Interviewer: The surface this nanobody covers is a patch of strands and loops on a cupin domain-containing protein from Actinomycetes.

The target sequence is: MSPPHAGLRAEVIEGTLPAGAAIAYDEPPVPGLEQHLWLLQGRLRLTVQGDTHDLEPGDSLRFRLRGPSRFDCPGPTPARYVLTLVLP

The starting nanobody is: QVQLQESGGGLVQPGGSLRLSCAASGSTFSILYMGWYRQAPGKQREQVATIFLGGLISYADSVKGRFTISRDNAKNTVYLQMNSLKPEDTAVYYCNALAKYDYEILGQSWGQGTQVTVSS

Folding the sequences together gives this model.
């Protein structure tokens, strides 16, 4: 078993959200979690702490999560993104 | 949605230990992270410990050095070993998880909670 790389404080996720779908998060996995999102395909609307960010392919956004958040894919195609999660 | 089943709560004296378990079940999925939140009566819910698929771990300051989160990937189960328990650890402990199927994010799931009571 290979141990985790020493000093790493980040996790990388690739995900999709179907057209017209929305996912609401009651709590982040870690309060104050730093997220770096890169949108690869589709459109994505991200609502964090009451602020709404509309993203298009090629856009990136870096933010901290505290409290609820929401990801919406307005469509017409699915959103595909890469998300790096960094511990505070 | 992934279904989460918690166990291991109970009544324990100060200084004691408990081990919580949270097993994830459902259709084919990958668990991206699992963790624990707790809520005491009249207080805001707070993060306790979180473990990510890649092994990254985060603890609340109030439990560092006393609680240990671990994961059994073969069972899709996360454990919280709680040592040196204090009355302020009394709360309902909720498991949460984020899962995906293939690349599609399935959303955040919560367990029903398990009561931990630390009292003489």
């Amino acid at each position: 078993m290979s141990p985790p790389h020493a000093g790493l404080r980040a996790e990388v996720i690739e995900g999709t959200l179907p057209a017209g779908a929305a996912i609401a998060y009651d709590e982040p996995p870690v309060p104050g979690l730093e997220q770096h999102l890169w949108l690869l395909q589709g459109r994505l609307r991200l609502t964090v702490q009451g602020d709404t960010h509309d993203l298009e392919p090629g856009d990136s956004l870096r933010f901290r999560l505290r409290g609820p958040s929401r990801f919406d894919c307005p469509g017409p195609t699915p959103a595909r993104y890469v998300l790096t999660l960094v511990l505070p | 949605q992934v279904q989460l089943q918690e166990s291991g709560g109970g009544l324990v004296q100060p200084g004691g230990s408990l081990r919580l378990s949270c097993a994830a079940s459902g259709s084919t999925f990958s668990i991206l992270y699992m963790g624990w939140y707790r809520q005491a009566p009249g207080k805001q819910r707070e993060q306790v410990a979180t473990i990510f698929l890649g092994g990254l771990i985060s603890y609340a300051d109030s439990v560092k050095g006393r609680f240990t989160i671990s994961r059994d990937n073969a069972k899709n189960t996360v454990y919280l070993q709680m040592n040196s328990l204090k009355p302020e650890d009394t709360a309902v402990y909720y498991c949460n998880a984020l899962a995906k199927y293939d690349y599609e994010i399935l959303g955040q799931s919560w367990g029903q909670g398990t009561q931990v009571t630390v009292s003489s």

Numbering runs sequentially along each chain, without an antibody scheme. How do they meet?

Designer: The binder's CDR2 and nearby framework cover the target's proline-rich loop, E27 to P31, while CDR3 lies along the target strand from E14 to T16. Every structure and outcome here is a computed prediction, not a measurement. Each mutant is compared with the parent sequence, the best design so far, and replaces it only if predicted to bind better.

Interviewer: Claim: the I105M mutant is a better predicted binder than the starting nanobody. Agree or disagree?

Designer: Agree, and the edit is kept. In CDR3, isoleucine rests against target G15 and I23. Methionine keeps G15, trades I23 for I13 and adds a backbone hydrogen bond with target T16. Its flexible, unbranched side chain may let the loop settle along the strand.

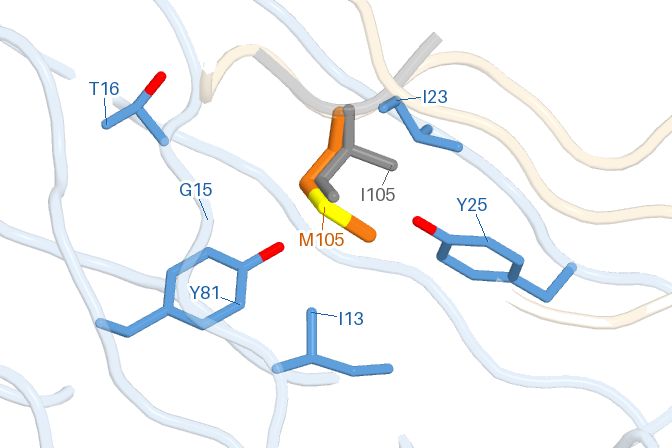
I105M, with the old side chain gray, the new one orange and target residues, including I13, G15, T16 and I23, blue. The close-ups each come from a single predicted structure, whose polar contacts are dashed; the text follows the consensus of the predictions, so the two can differ.

Interviewer: Tighter or looser binding after D102G?

Designer: Tighter, the model says, so it carries forward. Neither residue at this CDR3 position has a lasting contact with the target. Glycine might ease a turn, or losing a negative charge might suit this acidic surface.

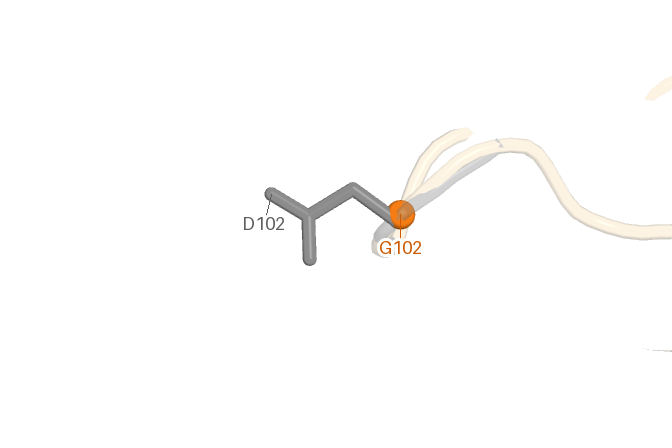
D102G, with no target residue near enough to draw.

Interviewer: Is Y33F+F52Q+G54R better, worse or the same as the parent sequence?

Designer: Far worse in prediction. In the parent, binder Y33 and F52 share target P29, F52 also covers V30, L85 and L87, and binder G54 bonds to target E11. The mutant cannot be placed reliably. Polar glutamine probably suits that hydrophobic patch poorly, but the edits aren't separated.

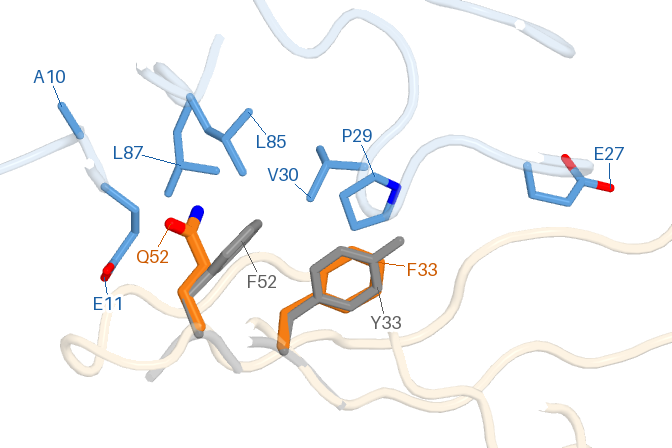
F52Q and Y33F laid onto the parent's pose, near target E11, P29, V30, L85 and L87.

Interviewer: Does G54N bring about stronger binding?

Designer: No, predicted binding roughly matches the parent's, so glycine stays. Its backbone bond to target E11 gives way to asparagine leaning on E11 and bonding to the target's A10 backbone, while binder L56 loses E11. It looks like an even trade within CDR2.

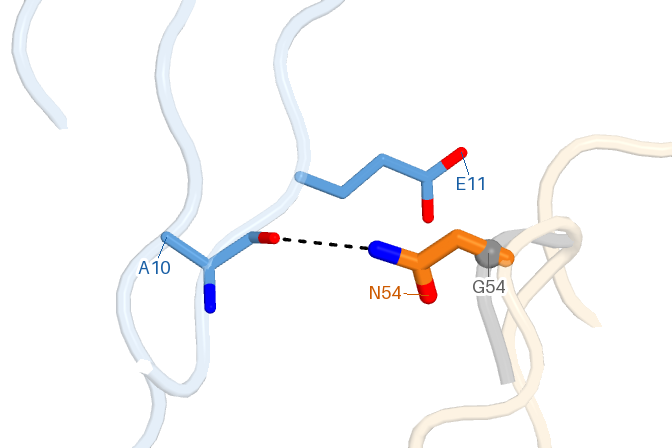
G54N beside target A10 and E11.

Interviewer: In the model, does Y33F+L106Y+Q108L tighten or loosen the complex?

Designer: It loosens it greatly. Binder F33 keeps target P29 and adds Y25, and binder Y106 gains backbone bonds with target A22 and A24. But leucine cannot replace glutamine's hydrogen bonds to the target's D26 and E27 backbone. The binder shifts, and its F52 loses target E11 and L87. No single edit can be blamed.

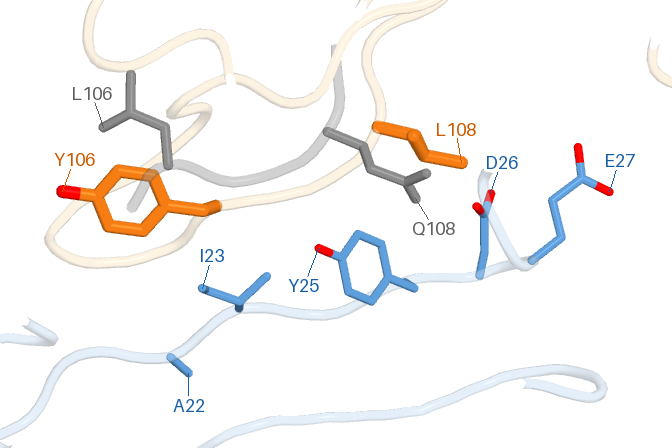
Q108L and L106Y with target A22, I23, Y25, D26 and E27.

Interviewer: Does G54D+L98G+G107K lose or gain affinity?

Designer: It loses predicted affinity. Aspartate brings a negative charge beside target E11, and glycine gives up leucine's packing against target Y25. Lysine makes fuller contact with target I23, but repulsion, lost packing or both may outweigh that.

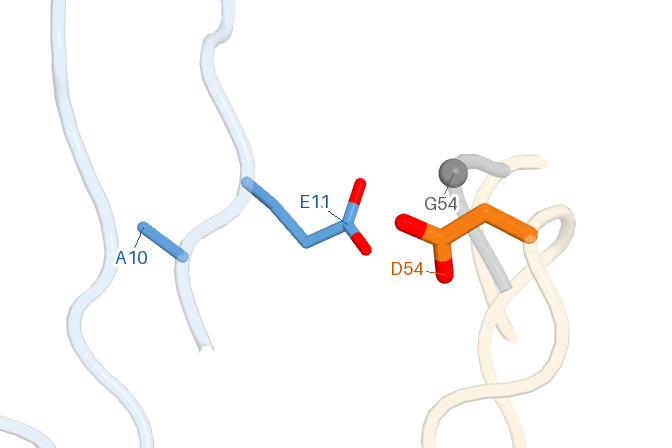
G54D beside target A10 and E11.

Interviewer: Claim: L53K+K100Q+Y103F binds better than the parent sequence. Agree or disagree?

Designer: Agree, it is predicted to, and all three edits are kept. Their contacts hardly explain why: binder position 53 still grazes target E11, 100 still bonds to the E14 backbone, and 103 still holds E14 and T16. Elsewhere, binder E104 gains a backbone bond to target T16, while binder Q108 slips off target Y25.

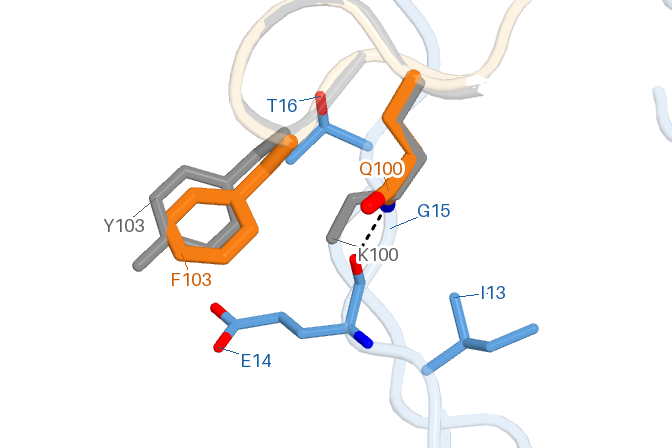
Y103F and K100Q along target I13 to T16.

Interviewer: Tighter or looser after Y101R?

Designer: Neither, really, in the model, so tyrosine remains. Neither side chain engages the target steadily, which may be why this CDR3 position tolerates a new charge.

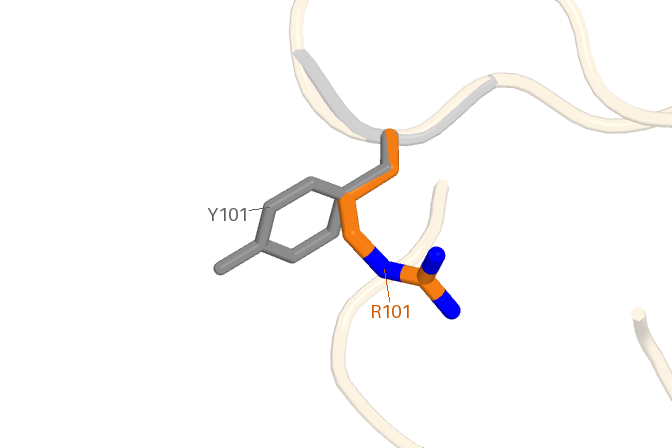
Y101R, with no target residue within drawing range.

Interviewer: Is L56F better, worse or the same?

Designer: About the same, as predicted, and leucine stays. It touches target R9, A10, E11 and L87 from CDR2, whereas phenylalanine touches only R9 and L87. The larger ring seems to fit without adding anything useful.

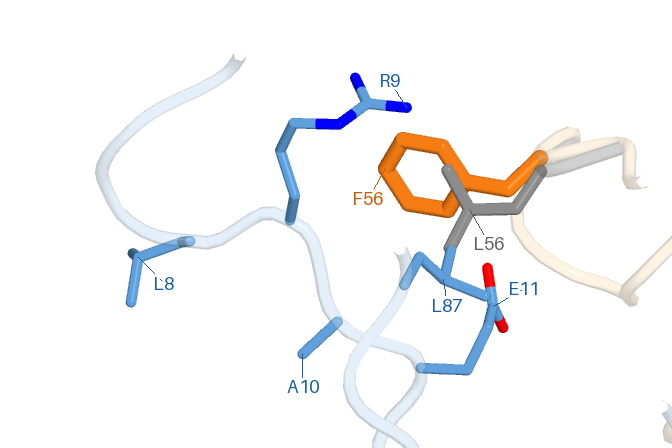
L56F among target L8 to E11 and L87.

Interviewer: Does L98M+M105A+L106S strengthen binding?

Designer: No, predicted binding weakens sharply. Binder M98 still meets target Y25, and position 106 remains marginal. A105 loses methionine's hold on target I13, G15 and T16, bonding instead to the target's A24 backbone as the binder shifts. Losing that anchor may let CDR3 slide, though the edit isn't isolated.

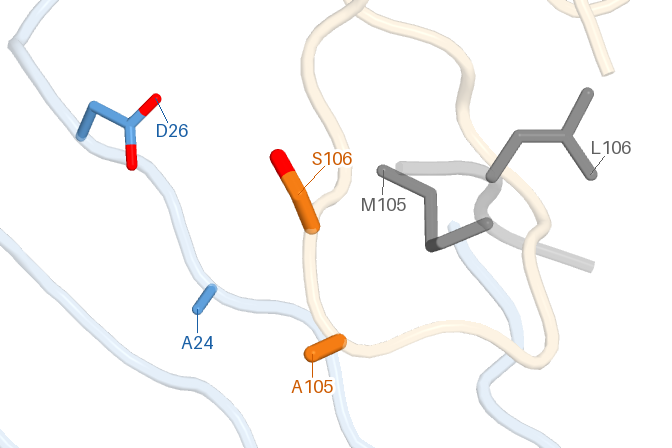
M105A and L106S near target A24 and D26, with the old binder laid onto the new pose.

Interviewer: Does S30T+S58Y tighten or loosen the modelled complex?

Designer: It tightens the modelled complex, and both edits join the parent sequence. Binder position 30, in CDR1, has no stable contact either way. In CDR2, serine touches target V30 and L87, while tyrosine covers V30 and P31. Framework Y37 and Q47 gain bonds to that target loop's backbone, although binder Q108 and W110 lose contacts with target E27. Aromatic rings pack well against proline, so S58Y is the likelier contributor, but that is an inference.

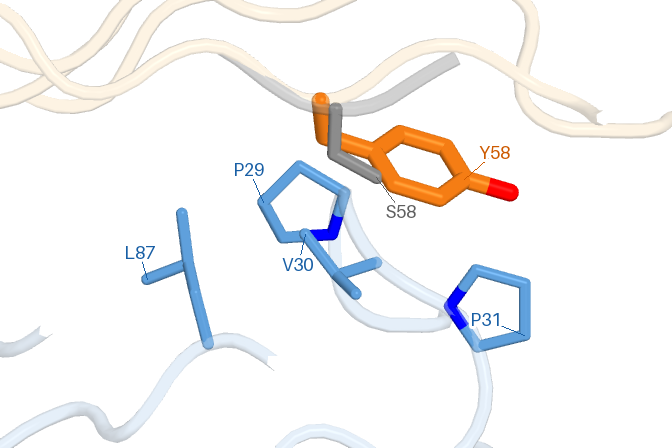
S58Y with target P29, V30, P31 and L87.

Interviewer: Does Y33V+T50A+Y58F gain or lose affinity?

Designer: It loses a great deal of predicted affinity. Binder V33 and F58 keep their predecessors' packing partners, but alanine lacks the hydroxyl with which threonine bonds to the target's P29 backbone. Binder F52 also loses P29. A weaker grip on that proline is a plausible cause, and any of the edits could contribute.

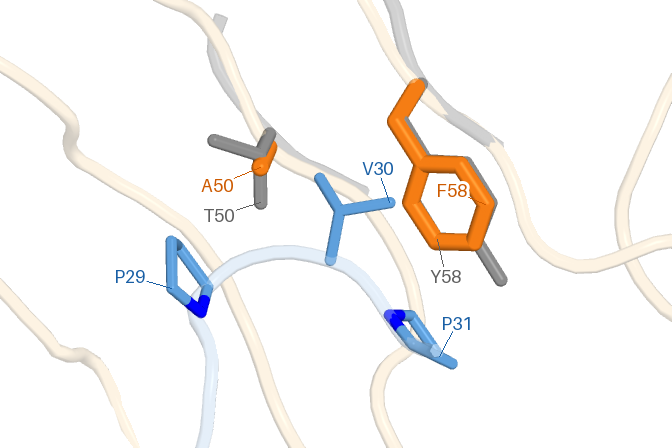
Y58F and T50A against target P29, V30 and P31.

Interviewer: Claim: F52I+Y58D improves on the parent sequence. Agree or disagree?

Designer: Disagree; it is expected to bind far worse. Isoleucine retains only target E11, losing P29, V30, L85 and L87. Aspartate forms a salt bridge with target R9 but leaves P31. The charge pair apparently cannot make up for so much hydrophobic packing.

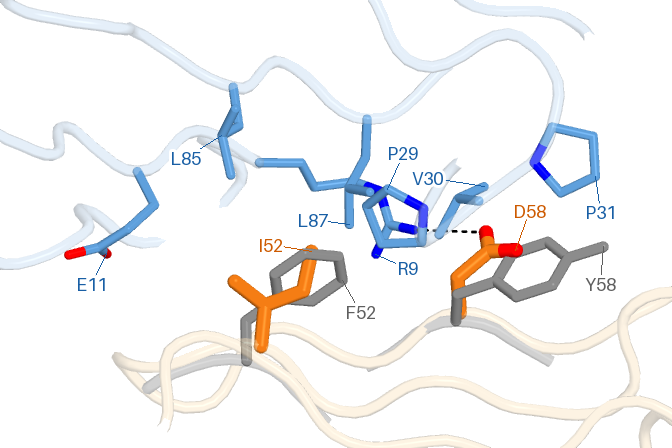
F52I and Y58D with target R9, E11, P29 to P31, L85 and L87.

Interviewer: Tighter or looser after Y58K?

Designer: Looser, by prediction. Lysine keeps target V30, loses P31 and puts a positive charge near target R9. Binder Y37 and Q47 each lose a bond to the target loop. Both the missing ring and the repulsion may matter.

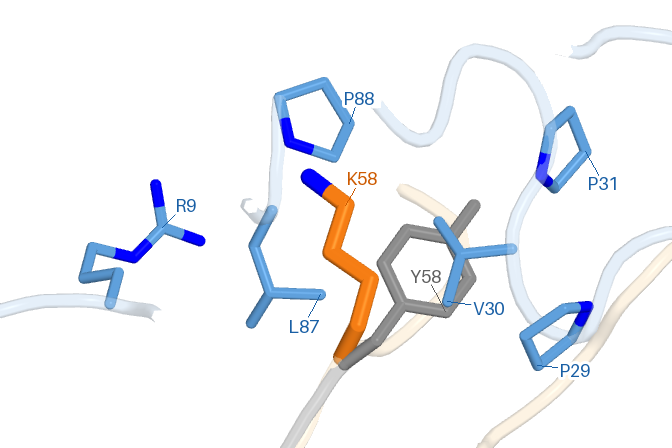
Y58K with target residues including R9, V30 and P31.

Interviewer: Is K53L+G102D+F103Y better, worse or the same?

Designer: Far worse in the model. These edits restore starting residues, and little changes locally beyond binder position 103 losing a bond to target T16. Farther off, framework Y37 and Q47 lose contacts with the target loop. The direction agrees with the earlier gain from D102G, but the contacts don't readily explain the size.

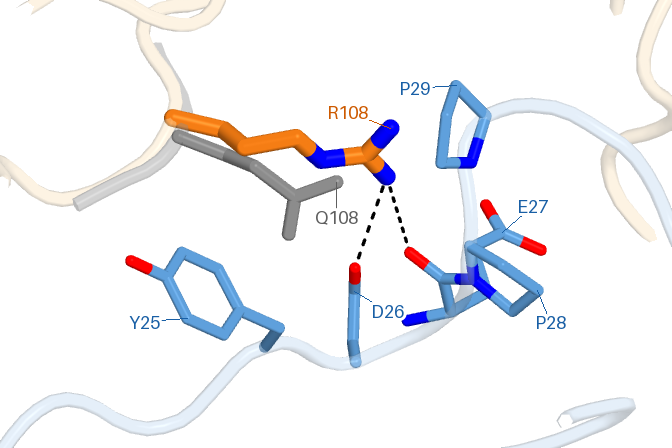
F103Y and G102D with target E14 and T16.

Interviewer: Does Q108R bring about stronger binding?

Designer: No, modelled binding weakens. At the end of CDR3, glutamine lies against target Y25 and bonds to the D26 backbone. Arginine keeps Y25, forms a salt bridge with D26 and bonds to the E27 backbone. Yet binder Y37, Q47 and T50 all lose loop contacts, suggesting that the longer side chain disturbs the neighboring fit.

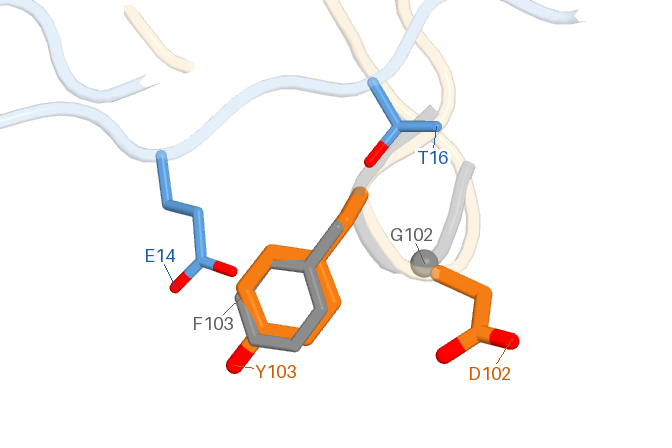
Q108R beside target Y25 to P29.

Interviewer: In the model, does L98F tighten or loosen the complex?

Designer: It loosens it markedly. Both side chains meet target Y25, but binder Y37 loses its bond to target E27, and binder T50 and W110 lose packing against target P29 and D26, respectively. The rigid ring may be too bulky for this CDR3 site.

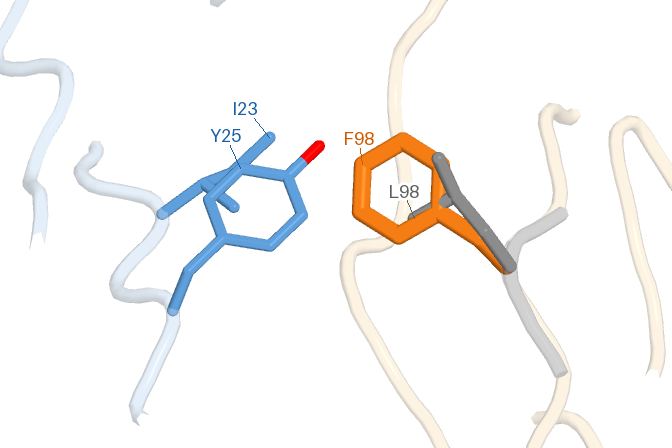
L98F near target I23 and Y25.

Interviewer: Does F52L lose or gain affinity?

Designer: It loses affinity, as computed. Like isoleucine, leucine keeps target E11 but misses P29, V30, L85 and L87. This edit comes alone, which suggests that hydrophobicity is insufficient and the patch needs the ring's breadth.

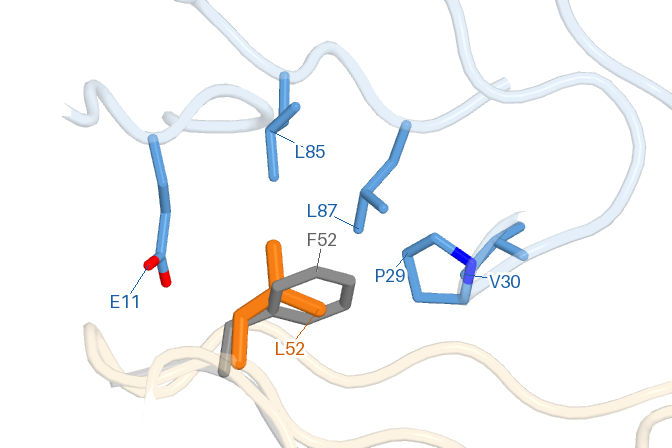
F52L with target E11, P29, V30, L85 and L87.

Interviewer: Which design comes out best overall?

Designer: The one carrying S30T+L53K+S58Y+K100Q+D102G+Y103F+I105M. It is predicted to bind far better than the start, with a confidently modelled interface.

Its sequence is: QVQLQESGGGLVQPGGSLRLSCAASGSTFTILYMGWYRQAPGKQREQVATIFKGGLIYYADSVKGRFTISRDNAKNTVYLQMNSLKPEDTAVYYCNALAQYGFEMLGQSWGQGTQVTVSS

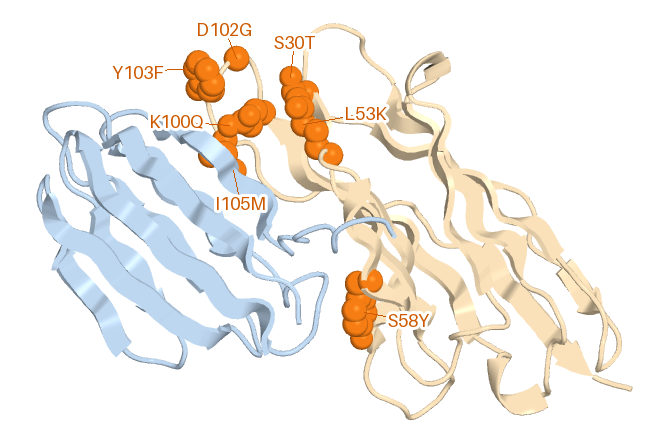
The whole final complex, with the target pale blue, the binder pale orange and side chains that differ from the start as orange spheres.

Interviewer: What does this target want from a binder?

Designer: The predictions favor aromatic rings around its proline-rich loop: binder F52 across target P29, V30, L85 and L87, and binder Y58 over target V30 and P31. Polar binder residues Y37, Q47, T50 and Q108 bond to the loop's backbone, and binder R45 pairs with target E27. In CDR3, they favor leucine at 98 against target Y25, glycine at 102 and methionine at 105, with backbone bonds to target T16.

They disfavor aliphatic replacements for binder F52, a ring at 98, lysine at 58 and arginine at 108. Charge at 54 and alanine at 50 or 105 are suspect too, though seen only alongside other edits. Throughout, the predictions favor preserving the fit around the loop over gaining a salt bridge at its expense.